Mutations in an antibody Fv against an EthD family reductase

The target is an EthD family reductase from Halioglobus maricola.

Target sequence: MLGEHIVIKLVYCIAKRDDVDLADFYRIWLEEHGPLVKSLASDLQAVKYVQSHTILPQVNQMFKGARDGLGDPFEGITEVWWESEEDLTQALQTPEGLRAAARLVEDESRIIDFAKSRVFMTEEHTIF

Starting Fv, with VH and VL each numbered sequentially: VH: QVQLQESGPGLVAPSQSLSITCTVSGFSVEDYFLNWVRQPPGKGLEWLGMIAFFNATFYNSALKSRLSISKDNSKSQVFLKMNSLHTDDTARYYCARANYTYFKYWGQGTTLTVSS VL: DIVLTQSPASLSASVGETVTITCRASGNIESFLAWYQQKQGKSPQLLVYYASRLADGVPSRFSGSGSGTQYSLKINSLQPEDFGSYYCQHSYDYPYTFGGGTKLEIK

Folding the sequences together gives this model.
């Protein structure tokens, strides 16, 4: 029996650069950046990648109005999964994994405002 | 502010061992890959190795048998140790913080002279 | 190991001139190349990364270009503070290596 592995997930809350048109942002992210991530997935040892594009601005404003001081929504979320912490940390220490990670940062810089964005690792806890 | 500063013995005899310390401030040594680079007098730069996540180390293959890189997070320090010194090891030794694969932050370097 | 060959090894130029320094890799490094400036007695300073991206605070008169095995650093309208040594460095594979350097001197 294989040792138990805890699936871990990167969550990237993405803010668009001010100098990028919104339609161009979503097009580049989905149609150019997405395929790049897919092409690099094995070098990163990543097993799943999902983009969530922000929709329903009026509903988002209702959510914000119900919570004092809540900031504006991000333009979207990227999620990336690994089978384990070891797979992620091993990939980020290999030349091919480091090249893949660096290439992704370079491509993101075309459309993402890093100062307004947040990225972090998580562990999922399914409730239902 | 990100700062790195090297310190070492200055002068060492051949066949002895070297220990150089890189003391950092403005960041945690656990969060970044720390690299060692040396420069012999009047010559170019040579990458020696780095310490990565969970103390994993990677070394210049030509020097691997003589090098050891370690760190102490509680002291904000990274260490370079080199055994079996010879006069060709005379150089200025730098530590540098990588942003992934390129070195934005460098120490001032410390000079090692290997001489009788 | 990937070898980086810089040319020229030394170069004399006047303030106001434009110069180009080249770096050739022994294998494809896929734009994983950085350029550093080193003034005498000082530590290296990052100028360019990922072949063409200018590091923060670097004047726009510096530019990097290239792909594959051939890369260049261009310095437009040289200023007195630009004289010194320049090194390329690849980060494609371990070990990382540097070019032999280019010494840029005032004419």

All structures are computed rather than measured, as is every verdict on whether a mutation helps binding, harms it or leaves it alone.

The first mutant, VL Y94F, is about as likely to bind as the starting design, by the model. The tyrosine in CDR-L3 hydrogen-bonds to the backbone of target Q93 and rests against P95. Phenylalanine loses that bond but keeps target P95 and adds L98, while packing grows elsewhere. The hydroxyl appears dispensable, and the starting design remains the parent sequence.

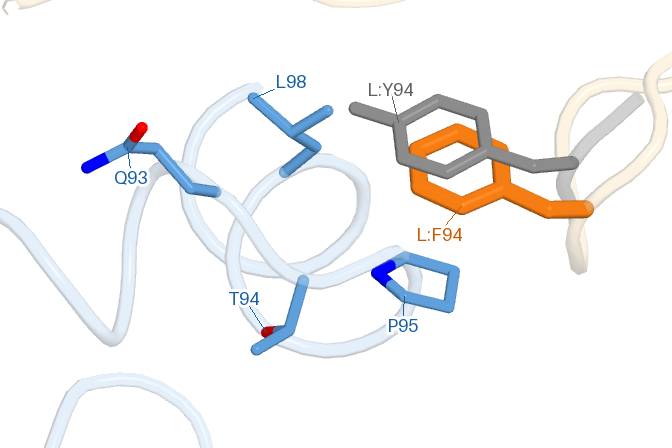
VL Y94F near target Q93, T94, P95 and L98, with the old side chain gray, the new one orange and target residues blue. In every panel, a dashed line is a polar contact in that particular model; a bond that most other predictions lack is treated as absent in the text.

With VH F54W/Y100W, predicted affinity is lower. In CDR-H2, VH W54 extends from target T89 to L92 and Q93, and in CDR-H3, VH W100 keeps target A101 but trades V105 for L98. VL Y94 also loses its hydrogen bond. The larger rings may disturb the fit, though neither can be blamed alone, and both are dropped.

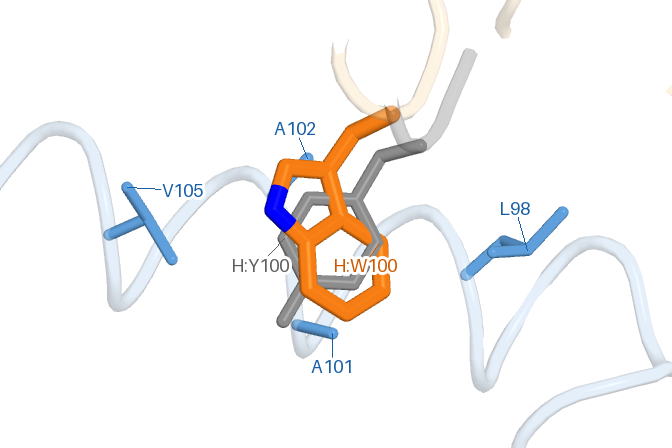
VH Y100W beside target L98, A101, A102 and V105.

VH Y100L/T101L is computed to be favorable. VH position 100 moves from target A101 and V105 to A101 and A102, while VH L101 keeps the threonine's contact with target L98 and adds A102. Alanines leave a shallow, nonpolar patch on a helix, which two leucines plausibly cover well. Although VH F58 loses target Q93, this mutant becomes the parent sequence.

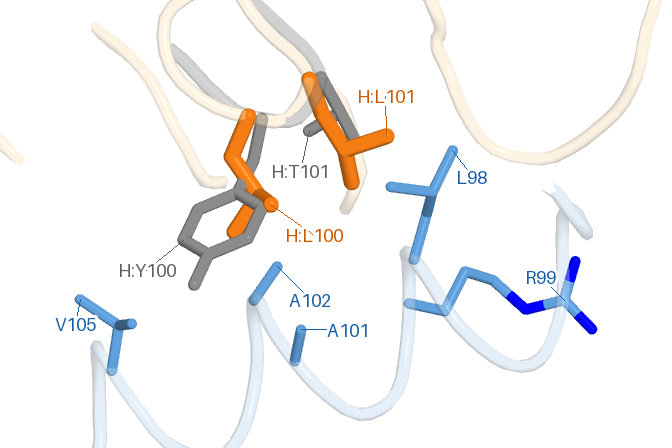
VH Y100L/T101L with target L98, R99, A101, A102 and V105.

VH Y102K with VL E30D raises predicted affinity, and both mutations are kept. Neither residue at VH position 102 touches the target consistently. In CDR-L1, VL E30 has no lasting contact either, but the shorter aspartate forms a salt bridge and a backbone hydrogen bond with target R103. That pairing could explain the gain, although an indirect effect of the lysine cannot be excluded.

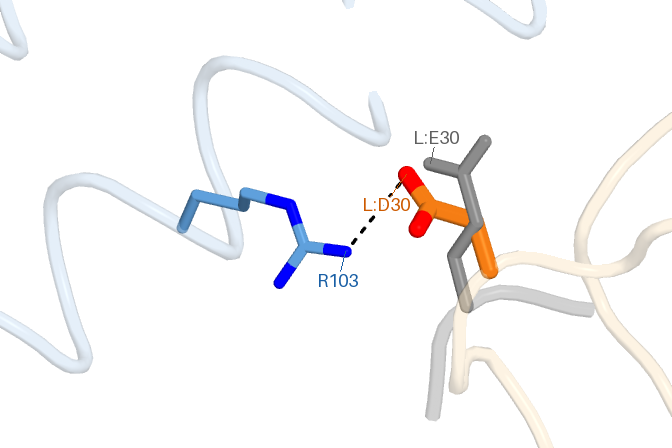
VL E30D and target R103.

The mutant VH F58N/L101I is much less likely to bind, by the model, and is discarded. VH position 58 only grazes target Q93 with either side chain. VH L101, which in the current parent sequence lies against target L98 and R99, gives way to an isoleucine against L98 and A102. Branching near the backbone or the loss of an aromatic ring may matter, but the contacts do not explain so large a drop.

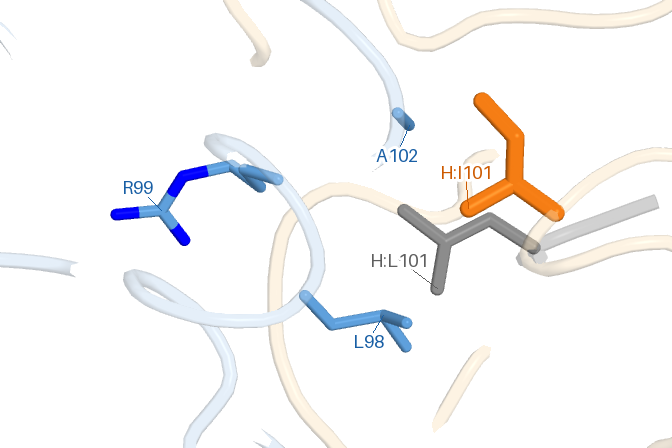
VH L101I near target L98, R99 and A102.

For VH F53Y/T57E with VL Y94T, predicted affinity is higher, and all three enter the parent sequence. VH F53 meets target L92 and Q93, with a backbone hydrogen bond to the latter, whereas the tyrosine lies against L98. VH position 57 stays clear of the target. VL T94 gives up the bond to target Q93 and only brushes P95, while VL Y50 gains packing against target R103. Since hydrogen bonds are lost, the benefit may come from a reseating of the Fv, which cannot be assigned to one mutation.

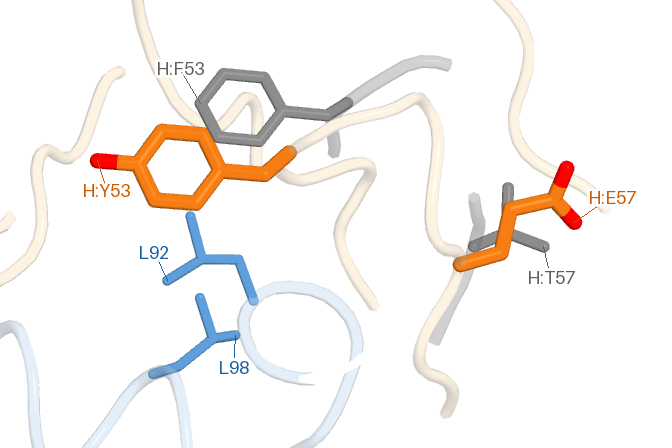
VH F53Y/T57E with target L92 and L98, the previous binder superimposed on the new pose.

VL F32E/Y92W/T94Y is computed to be unfavorable and is not adopted. The ring of VL F32 spans target R99, A102 and R103, but glutamate retains only R99 and makes no salt bridge with either arginine. VL W92 preserves the contacts with target R99, VL Y94 settles against target P95, and several VH contacts shift. Lost aromatic coverage at VL position 32 is a plausible cause, since arginine offers a broad surface for a ring as well as a charge.

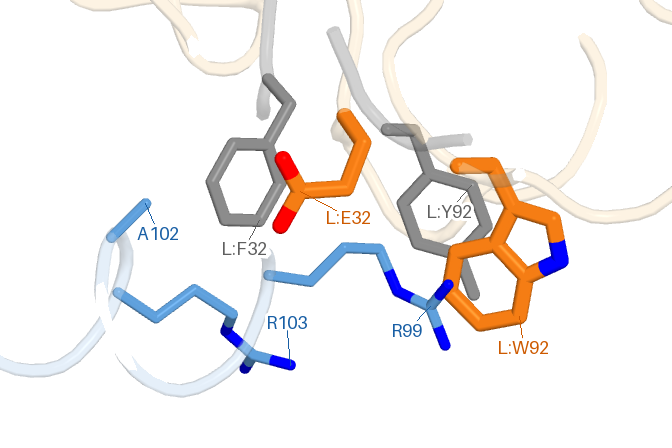
VL F32E/Y92W beside target R99, A102 and R103.

Combining VH L101D with VL Y92F lowers predicted affinity, so the parent sequence stands. VH L101 now lies along target A102, V105 and E106, whereas aspartate scarcely reaches A102. VL F92 holds target R99 just as tyrosine does, though VL F32 loses target A102. The aspartate is the likelier cause, as it removes nonpolar surface and puts a negative charge near target E106.

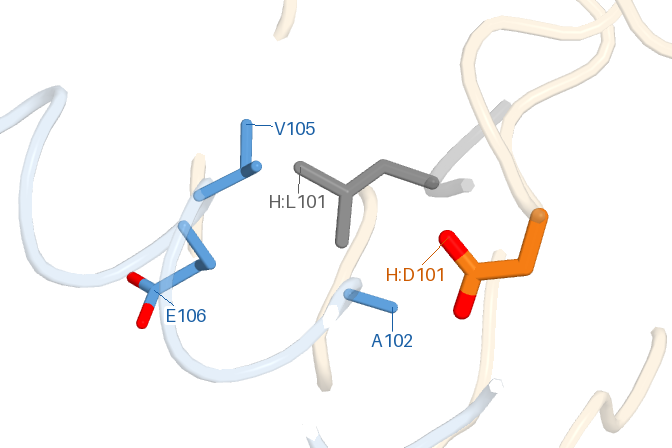
VH L101D with target A102, V105 and E106.

The single mutation VH F103M makes the Fv more likely to bind, by the model, and is carried forward. Neither side chain at this CDR-H3 position has a persistent target contact, so the contacts offer no explanation. A flexible methionine might change how the base of the loop sits within the Fv.

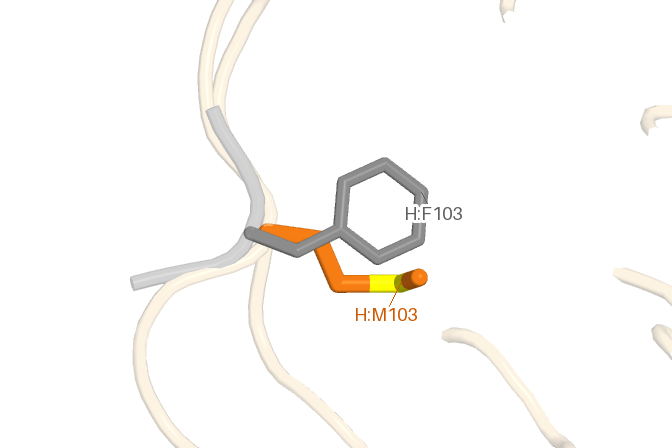
VH F103M, with no target residue close enough to be drawn.

Predicted affinity falls sharply with VH L100Y/L101S, and the leucines stay. VH Y100 keeps target A101 and A102 but loses L98, and VH S101 loses its hold on target A102, V105 and E106 altogether. New packing by VH Y53 on target L92 and VL R53 on target E106 does not compensate. Serine is probably too small and polar for this patch, although the tyrosine may share the blame.

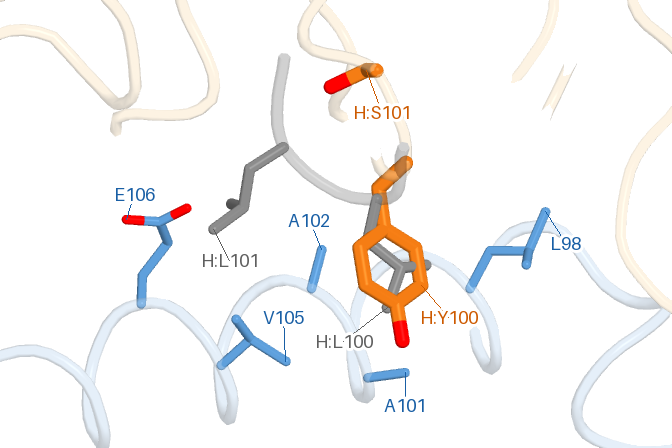
VH L100Y/L101S near target L98, A101, A102, V105 and E106.

VH M50D/F54L with VL Y92K is computed to be strongly unfavorable and is set aside. In the parent sequence, VH M50 skims target L98, VH F54 covers target T89, L92 and Q93, and VL Y92 holds target R99. The mutant cannot be placed reliably on the target, so its contacts are unknown. An acid near a leucine and a lysine near an arginine are both possible liabilities.

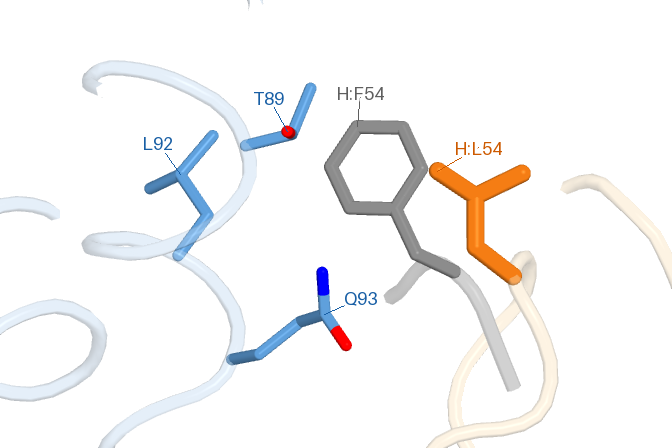
VH F54L with target T89, L92 and Q93, the mutant superimposed on the pose of the parent sequence.

VL T94P leaves predicted affinity about where it was. Proline sits against target P95, which threonine only brushes, and neighboring VL D93 gains a salt bridge to target R99. These added contacts bring no clear benefit, so the parent sequence keeps threonine.

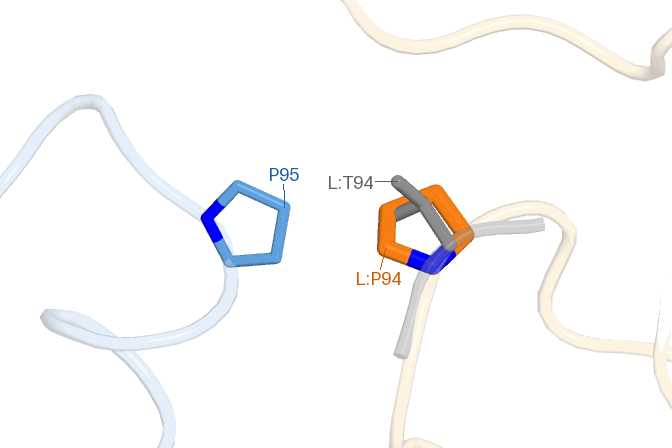
VL T94P beside target P95.

VL R53S is computed to be roughly neutral and is not retained. The arginine in CDR-L2 forms a salt bridge with target E106, and serine replaces it with a hydrogen bond to the same residue. Exposed salt bridges often contribute little because water competes for both charges, which may be why a small polar group serves equally well.

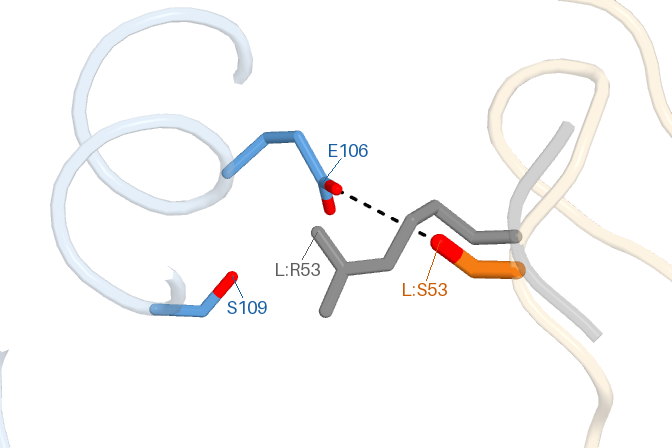
VL R53S with target E106 and S109.

By the model, VH F33Y/F54G is far less likely to bind, and the parent sequence is unchanged. In CDR-H1, VH Y33 keeps the contact with target L98. VH G54, however, loses target T89 and L92 and hardly meets Q93, while VH Y53 and VH L100 both come off target L98. Glycine probably removes useful packing and loosens the loop, though the added hydroxyl is not tested separately.

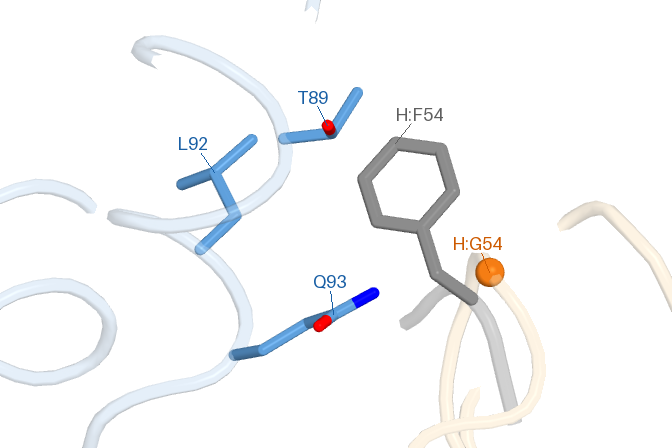
VH F54G near target T89, L92 and Q93.

VH A56V/F58G/L101Q has much lower predicted affinity and is rejected. VH V56 still meets target Q93, but VH G58 abandons target P95 and L98. VH Q101 exchanges packing on target A102, V105 and E106 for glancing contact with L98, R99 and A102. VH L100 and VL F32 also lose contacts, and VL R53 comes close to the like charge of target R110. Removing two hydrophobic side chains seems to unsettle both chains' fit.

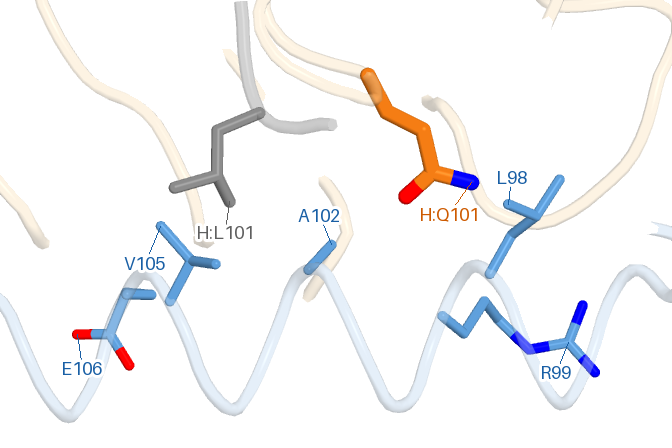
VH L101Q with target L98, R99, A102, V105 and E106.

VH F54L with VL Y92W is computed to be unfavorable, and neither mutation is kept. VH L54 retains target T89 and Q93 and adds a backbone hydrogen bond to Q93, but no longer reaches L92. VL W92 engages target R99 as before. VL Y50 loses its hydrogen bond and packing with target R103, while VL D30 regains a salt bridge to that arginine. The losses at target L92 and R103 may outweigh the new polar contacts.

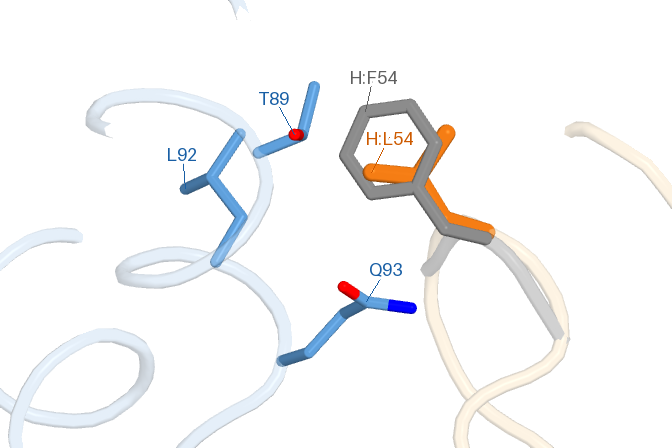
VH F54L beside target T89, L92 and Q93.

The best design overall carries VH F53Y/T57E/Y100L/T101L/Y102K/F103M and VL E30D/Y94T. Its predicted affinity is far higher than that of the starting Fv, and its interface is modelled with confidence.

Final sequence: VH: QVQLQESGPGLVAPSQSLSITCTVSGFSVEDYFLNWVRQPPGKGLEWLGMIAYFNAEFYNSALKSRLSISKDNSKSQVFLKMNSLHTDDTARYYCARANLLKMKYWGQGTTLTVSS VL: DIVLTQSPASLSASVGETVTITCRASGNIDSFLAWYQQKQGKSPQLLVYYASRLADGVPSRFSGSGSGTQYSLKINSLQPEDFGSYYCQHSYDTPYTFGGGTKLEIK

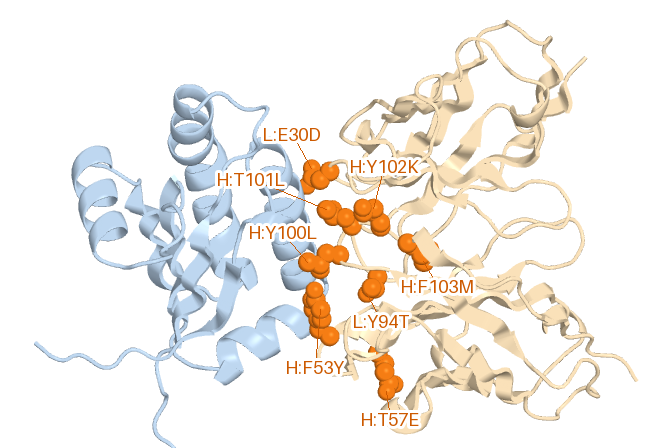
The whole final complex, with the target pale blue, the binder pale orange and side chains that differ from the start shown as orange spheres.

The predictions favor a binder that covers the helical surface from target T89 to E106 with aromatic and aliphatic side chains. Target L98 is central, surrounded by VH F33, Y53, F58 and L100. Leucines at VH positions 100 and 101 are the best pair tried for the patch around target A101, A102 and V105. Phenylalanine is preferred at VH position 54, over target T89, L92 and Q93, with VH A56 alongside. Every mutant that replaces VH F54, F58 or L101 has lower predicted affinity, even with similar side chains, although each carries more than one mutation.

At the charged end of the site, the favored design sets the rings of VL F32, Y50 and Y92 against target R99, R103 and E106. Any of the three aromatic residues tried at VL position 92 preserves the backbone hydrogen bond to target R99, and either arginine or serine at VL position 53 can partner target E106. VL position 94 appears tolerant. VH M103 is worth keeping despite its lack of target contact, as is the pairing of VH K102 with VL D30, although the aspartate's salt bridge is not a steady feature of the final interface.

The models argue against combinations that put glycine or small, polar or charged side chains in place of the hydrophobic VH contacts, enlarge VH positions 54 and 100 to tryptophan, or trade the ring at VL position 32 for an acid. On this target, they favor preserving close nonpolar coverage over simply adding hydrogen bonds or salt bridges.